Interviewer: The target is a DUF2293 domain-containing protein from Hyphomicrobiales.

Target sequence: MTGGTKRQKEMRKALRALLPRVPMRDAEAILSVALAGHLRHLPPTIALWQATTSHIRHELTEYDALLEEGYDRDSARFFILEPMNETLREWGCNREVAETSDEFSS

Starting minibinder: MSEAEGRRVFEEAKRRAKEEHREMSEEEREELIRVIEENRDRFLELAIDYLRSLGLPPTSRDVTLLAMALMLIYVREKVRRARR

The two are predicted to dock like this:
Amino acid sequence: MTGGTKRQKEMRKALRALLPRVPMRDAEAILSVALAGHLRHLPPTIALWQATTSHIRHELTEYDALLEEGYDRDSARFFILEPMNETLREWGCNREVAETSDEFSS
Amino acid sequence: MSEAEGRRVFEEAKRRAKEEHREMSEEEREELIRVIEENRDRFLELAIDYLRSLGLPPTSRDVTLLAMALMLIYVREKVRRARR
Repeated sequence: MTGGTKRQKEMRKALRALLPRVPMRDAEAILSVALAGHLRHLPPTIALWQATTSHIRHELTEYDALLEEGYDRDSARFFILEPMNETLREWGCNREVAETSDEFSS
Repeated sequence: MSEAEGRRVFEEAKRRAKEEHREMSEEEREELIRVIEENRDRFLELAIDYLRSLGLPPTSRDVTLLAMALMLIYVREKVRRARR
């Protein structure tokens, strides 16, 4: 019920700006990850981007299935890159994941 | 073909692909990335057709895993022929 801390309010505002058409369930999941303790030292917009890309990759693509099968991270990442960007565009996001991004450790 | 027999064929294809992947050189890995970039959708369509021919449902997971396996085999054959 609480609106949360100042950081929580900032994160919700940033989420609406980044992902104007995201479904509510995905928004709630992304927000939860973005507010996680291991991301608290990051600016809200950076934490949000990491939470967004992580959520899409693990929940909305077959990335984890490819890794479980034994493929390397680069091949798996590249395979699911276009599906990730399709999801982001569908959600109204003006930002995309690039193949050369260094953000990924999960 | 029974669903059980089709499943066994699919599992064998995945096992072969994993062995080929383990043996891939850096050059072959780079070629795999290019094949994914240029041909992903074509191989997804081939994977759907192949699963159906085995009597298996083309689930997102199985289509994805088979498409990757097919691309990997393609890369290995392409590089092997070039070295002949």

All structures and effects on binding here are computed predictions, not measurements. How does the binder mutation A69M fare?

Designer: It comes out level with the start, which remains the baseline. Ala69, in helix 3, only grazes the target's Tyr71, and methionine does no more. The binder's Lys14 and Leu72 lose their packing at no evident cost.

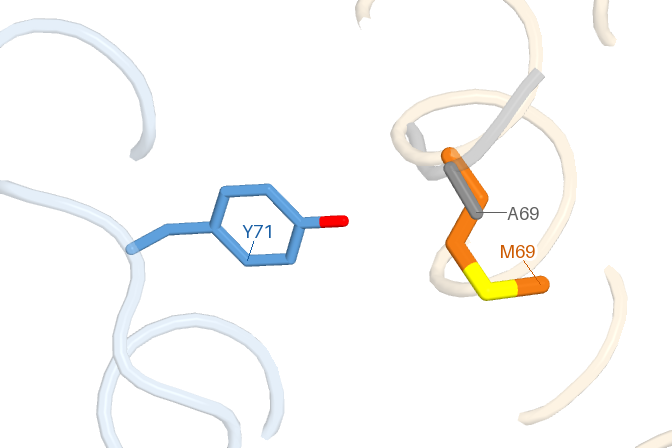
A69M beside target Tyr71, with the old side chain in gray, the new one in orange and the target in blue. Only one of the repeated predictions is pictured each time, with dashes for its possible hydrogen bonds; the description keeps to bonds found in a majority of the models.

Interviewer: What about L32S, in helix 2?

Designer: The prediction is essentially unchanged. Both leucine and the small, polar serine just brush the target's Ser75, suggesting that the interface depends little on this side chain.

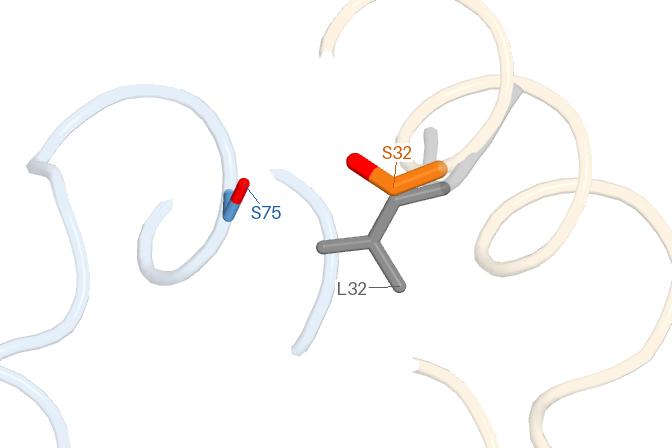
L32S with target Ser75.

Interviewer: And R40V, further along that helix?

Designer: That mutant comes out far behind. Arg40 hydrogen-bonds to the backbone of the target's Phe79 and lies against both that residue and Pro83. Valine has neither the reach nor a side-chain donor, which may be why the binder can no longer be placed reliably.

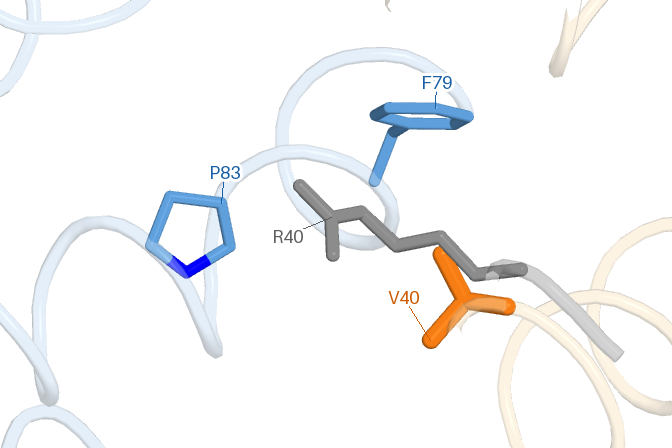
R40V with target Phe79 and Pro83.

Interviewer: What does K14L do in helix 1?

Designer: It ties with the baseline. Lys14 rests against the target's Glu69, which leucine hardly reaches. The binder's Arg61 also loses its contact with target Ala65 and its salt bridge to Glu68, so these seem dispensable.

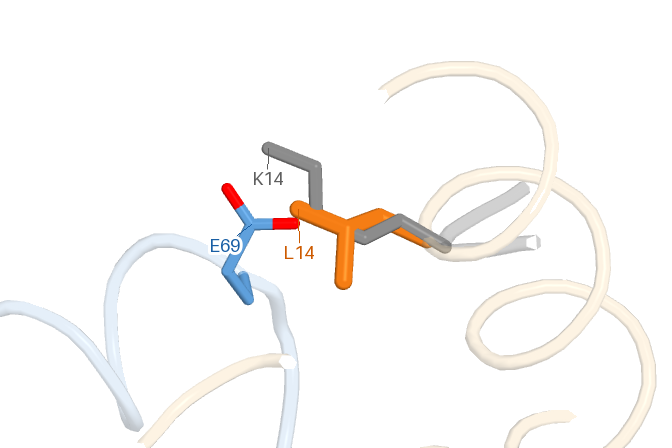
K14L with target Glu69.

Interviewer: How about L44R?

Designer: It falls behind. Leu44, in helix 2, lightly touches the target's Phe79, and with arginine the binding arrangement becomes uncertain. A charge may be unwelcome beside that aromatic ring.

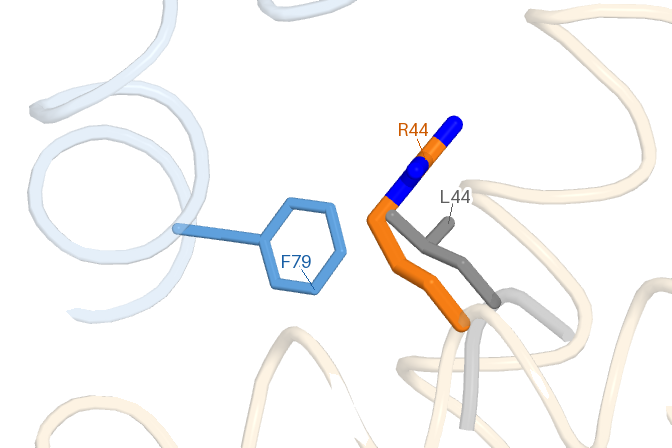
L44R with target Phe79.

Interviewer: M68L exchanges one hydrophobic residue for another. What happens?

Designer: It comes out behind in the prediction. From helix 3, Met68 nestles among the target's Leu66, Tyr71, Ser75 and Phe79. Leucine yields no dependable model of the complex, perhaps because a shorter, branched chain cannot follow this surface as flexible methionine does.

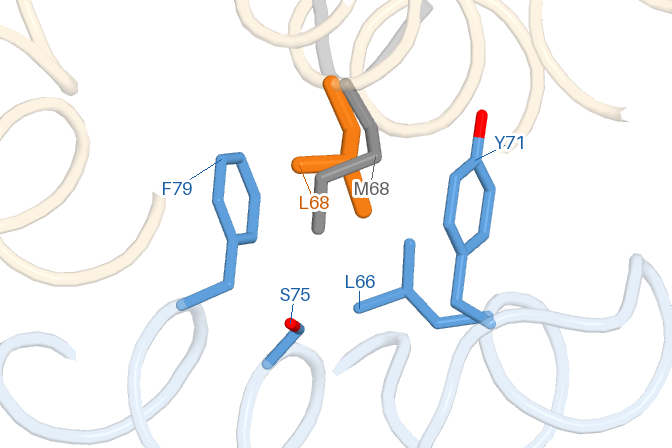
M68L with target Leu66, Tyr71, Ser75 and Phe79.

Interviewer: Back in helix 1, what of K18Y?

Designer: It trails by a wide margin. Lys18 lies along the target's Glu69, a positive side chain beside an acidic one. Tyrosine's bulky ring may not fit there, though the mutant's placement is too uncertain to tell.

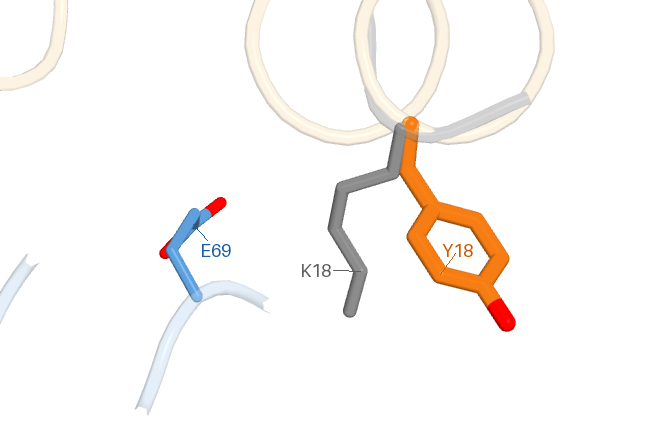
K18Y laid onto the earlier design's pose, with target Glu69.

Interviewer: And A17G, next door?

Designer: This one comes out ahead and becomes the baseline. Alanine and glycine both make only glancing contact with the target's Tyr71, so the contacts don't explain the gain. Glycine usually costs helix stability, but losing the methyl group might ease a tight fit.

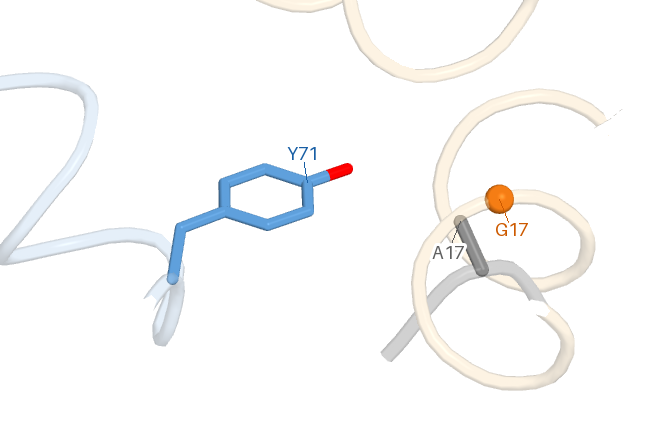
A17G with target Tyr71.

Interviewer: With Gly17 in place, how does M68E do?

Designer: It lands far behind. Met68 here contacts the target's Leu66, Tyr71 and Phe79, while the glutamate mutant has no trustworthy docked position. Burying a carboxylate in that largely nonpolar patch is probably costly.

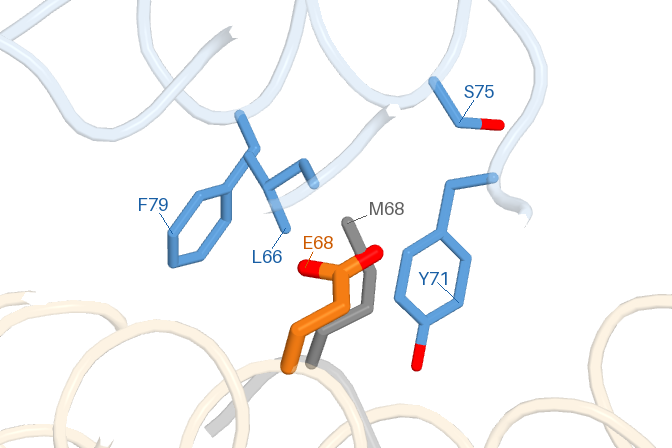
M68E with target Leu66, Tyr71, Ser75 and Phe79.

Interviewer: What does A69M do on this baseline?

Designer: This time it comes out behind. Either residue still only skims the target's Tyr71, and the binder's Arg61 even gains a salt bridge to target Glu69, so the contacts leave the loss unexplained. A mutation tolerated in one background need not be tolerated in another.

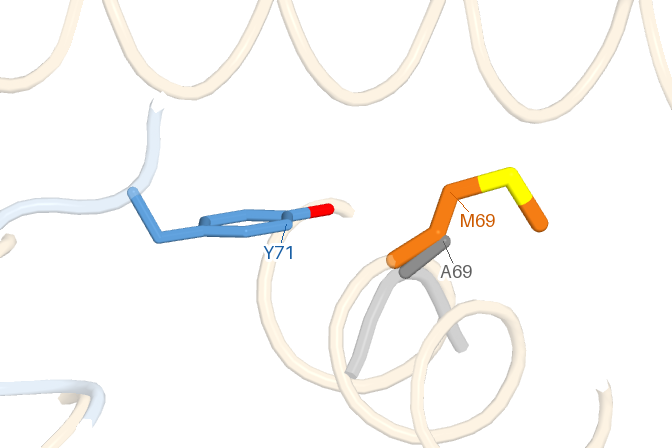
A69M with target Tyr71.

Interviewer: What about the charge reversal E37R?

Designer: It moves ahead and joins Gly17 in the baseline. Glu37, in helix 2, sits close to the target's Glu99, pairing two negative charges. Arginine forms a salt bridge there, plausibly turning repulsion into attraction.

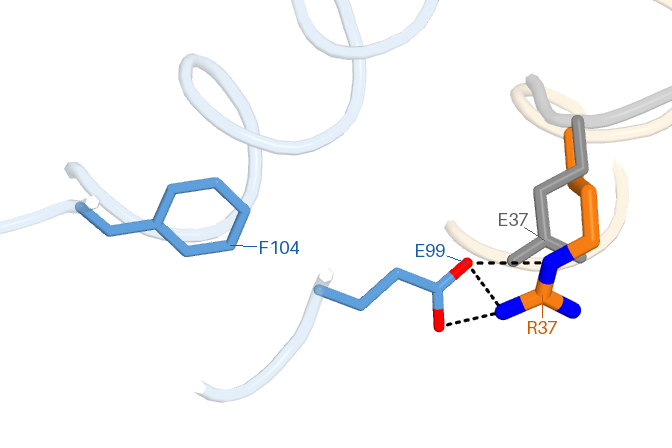
E37R with target Glu99 and Phe104.

Interviewer: And G17M?

Designer: That drops far behind. Glycine's faint contact with the target's Tyr71 goes, and methionine finds no consistent partner. The binder's His21 and Ala69 gain hydrogen bonds, but at target Asp72, His21 loses its packing and the binder's Arg29 trades a salt bridge for simple contact. With glycine ahead of alanine and methionine far behind glycine, space at position 17 seems limited.

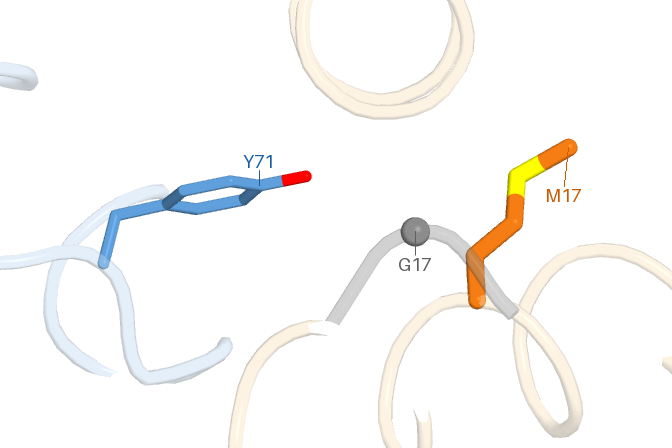
G17M with target Tyr71.

Interviewer: How does L72R fare in helix 3?

Designer: The prediction puts it far behind. Arginine leans on the target's Tyr71 just as leucine does, but the binder's His21 stops packing against target Asp72. A long, charged side chain may disturb this corner of the interface.

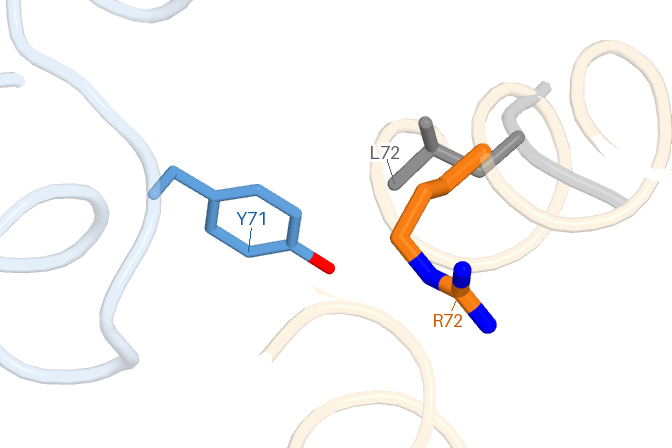
L72R with target Tyr71.

Interviewer: And L72T, at the same position?

Designer: It comes out ahead and is carried forward with Gly17 and Arg37. Threonine scarcely reaches the target's Tyr71, yet helix 2 gains contacts: Ile33 with target Asp74, Ile36 with target Ser75, and Leu44 with target Phe79. Meanwhile the binder's Lys18 loosens from target Glu69, and Arg29 loses its salt bridge to target Asp72. The smaller residue may let the binder settle toward helix 2.

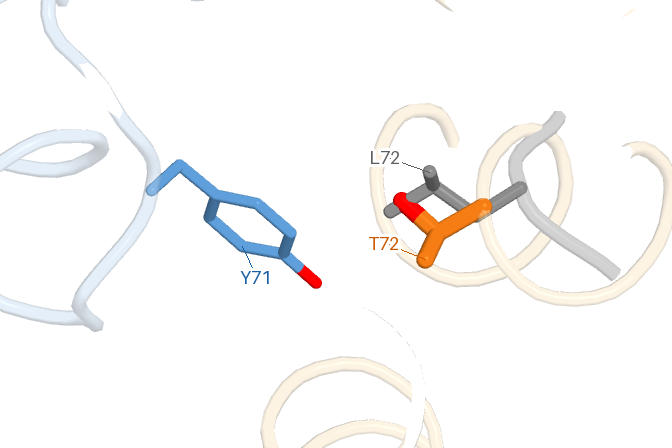
L72T with target Tyr71.

Interviewer: What does I36H do in helix 2?

Designer: It finishes far behind. Ile36 fits against the target's Ser75, Phe78 and Phe79. Histidine keeps both phenylalanines and hydrogen-bonds to their backbone, but loses Ser75. The binder's His21 also loses its bond to the backbone of target Asp72, and Ile33 parts from target Asp74. The new hydrogen bonds apparently cannot make up for isoleucine's fit.

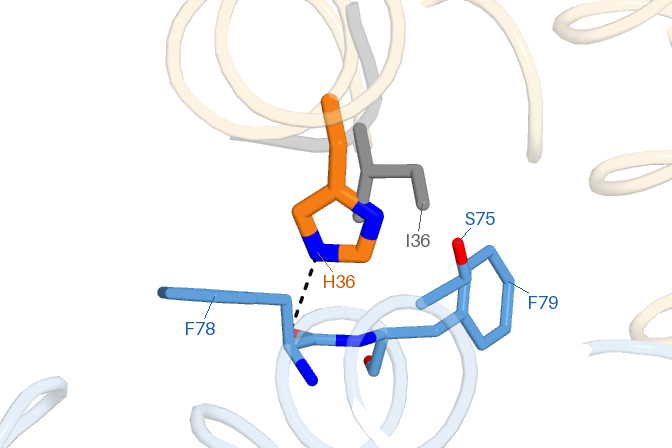
I36H with target Ser75, Phe78 and Phe79.

Interviewer: How about T64M?

Designer: That mutant comes out behind. Thr64, in helix 3, touches the target's Glu62, Leu66 and Phe79. Methionine gives up Leu66 and gains nothing in exchange, which may account for the loss.

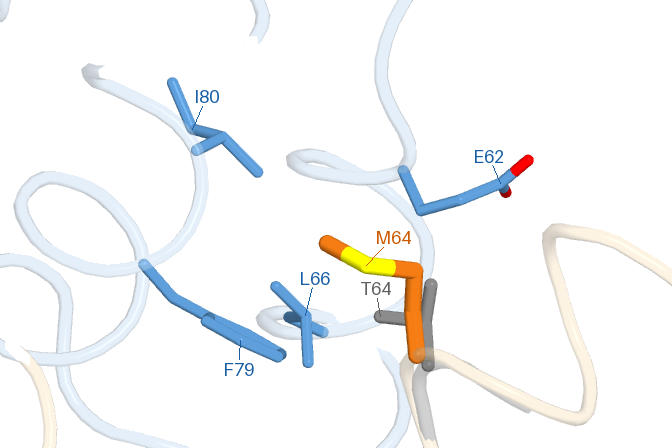
T64M with target Glu62, Leu66, Phe79 and Ile80.

Interviewer: What happens with K18V?

Designer: It draws level, so lysine stays. On this baseline Lys18 only brushes the target's Glu69 and Tyr71, whereas valine sits against both. The binder's Arg29 regains its salt bridge to target Asp72, while Ile33 loses target Asp74. Positive charge seems unnecessary here, which fits bulk being tyrosine's problem, although the baselines differ.

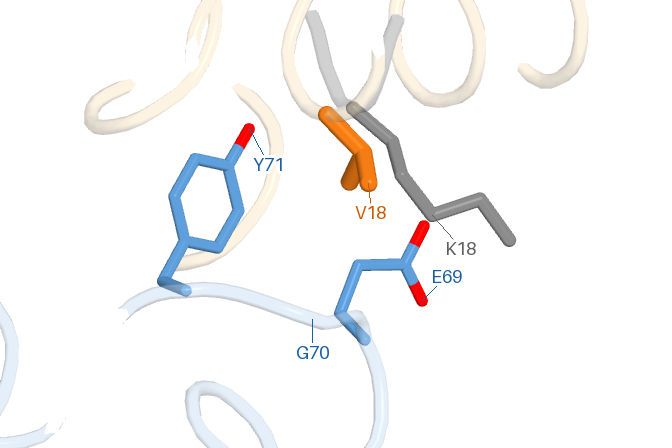
K18V with target Glu69, Gly70 and Tyr71.

Interviewer: And M68R?

Designer: It comes out far behind. Arginine keeps methionine's contacts with the target's Leu66, Tyr71 and Phe79, and hydrogen-bonds to Ser75. However, the binder's His21 loses packing and a backbone hydrogen bond at target Asp72, and Ile33 loses target Asp74. This patch appears to suit neither sign of charge.

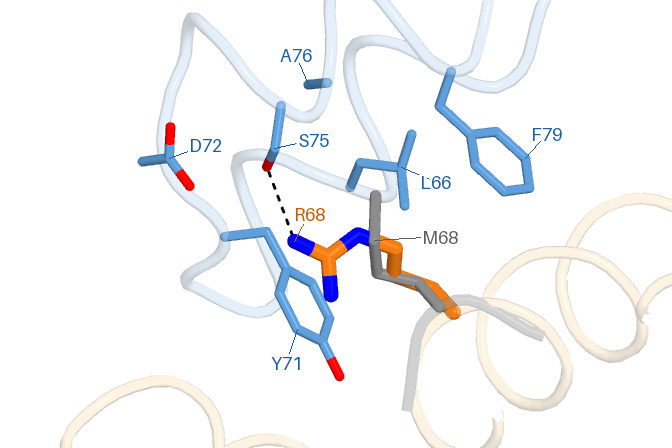
M68R with target Leu66, Tyr71, Asp72, Ser75, Ala76 and Phe79.

Interviewer: What about T64Y?

Designer: It is about even in the prediction, and threonine stays. Tyrosine keeps the target's Glu62 and Phe79 and loses Leu66, as methionine does, but it also reaches the target's Ile80 and Pro83. Those added contacts may offset the loss.

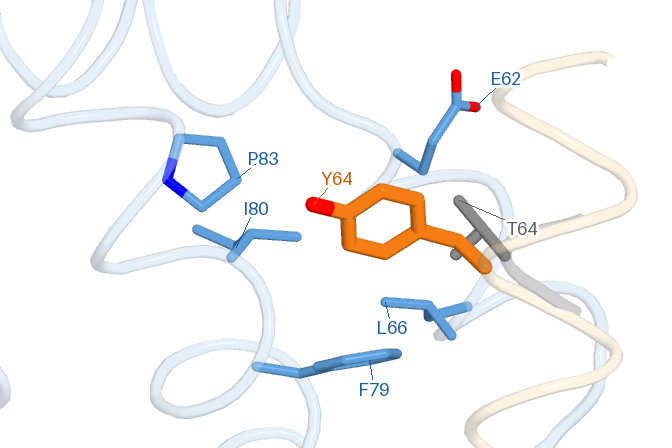
T64Y with target Glu62, Leu66, Phe79, Ile80 and Pro83.

Interviewer: Which design is best overall?

Designer: The one carrying A17G/E37R/L72T, which comes out far ahead of the start and has a confidently predicted interface.

Its sequence: MSEAEGRRVFEEAKRRGKEEHREMSEEEREELIRVIRENRDRFLELAIDYLRSLGLPPTSRDVTLLAMALMTIYVREKVRRARR

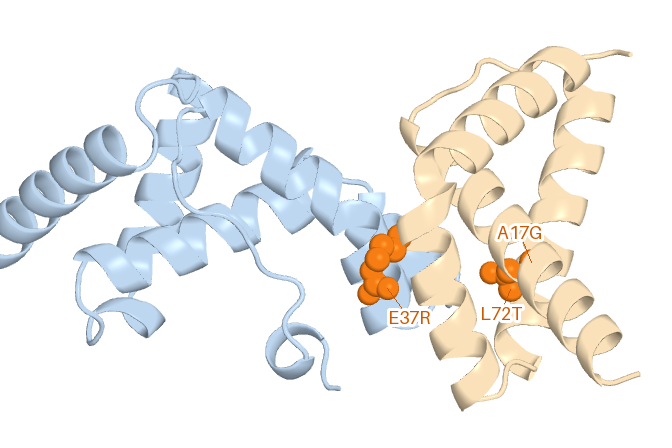
The final complex, with the target in pale blue, the binder in pale orange and A17G/E37R/L72T as orange spheres.

Interviewer: So what does this target want from a binder?

Designer: The predictions favor nonpolar cover for the target's Leu66, Tyr71, Phe78 and Phe79. On the binder, that means flexible methionine at 68, isoleucine at 36 and leucine at 44, with threonine or tyrosine at 64. The binder's Ile33, Leu65, Ala67 and Met71 add to this cover, though no mutant tests them.

Around that core, they favor Arg40 reaching the backbone of target Phe79 and Arg37 facing target Glu99. The binder's His21 also seems worth keeping against target Asp72, since several mutants that fall far behind weaken that contact. Near target Tyr71, small side chains do best, with glycine at binder position 17 and threonine at 72, while positions 14 and 32 appear more forgiving.

The predictions disfavor charge or leucine at 68, arginine at 44 or 72, glutamate at 37, valine at 40, histidine at 36 and tyrosine at 18. They also argue against methionine at 17 or 64, and at 69 once Gly17 is present.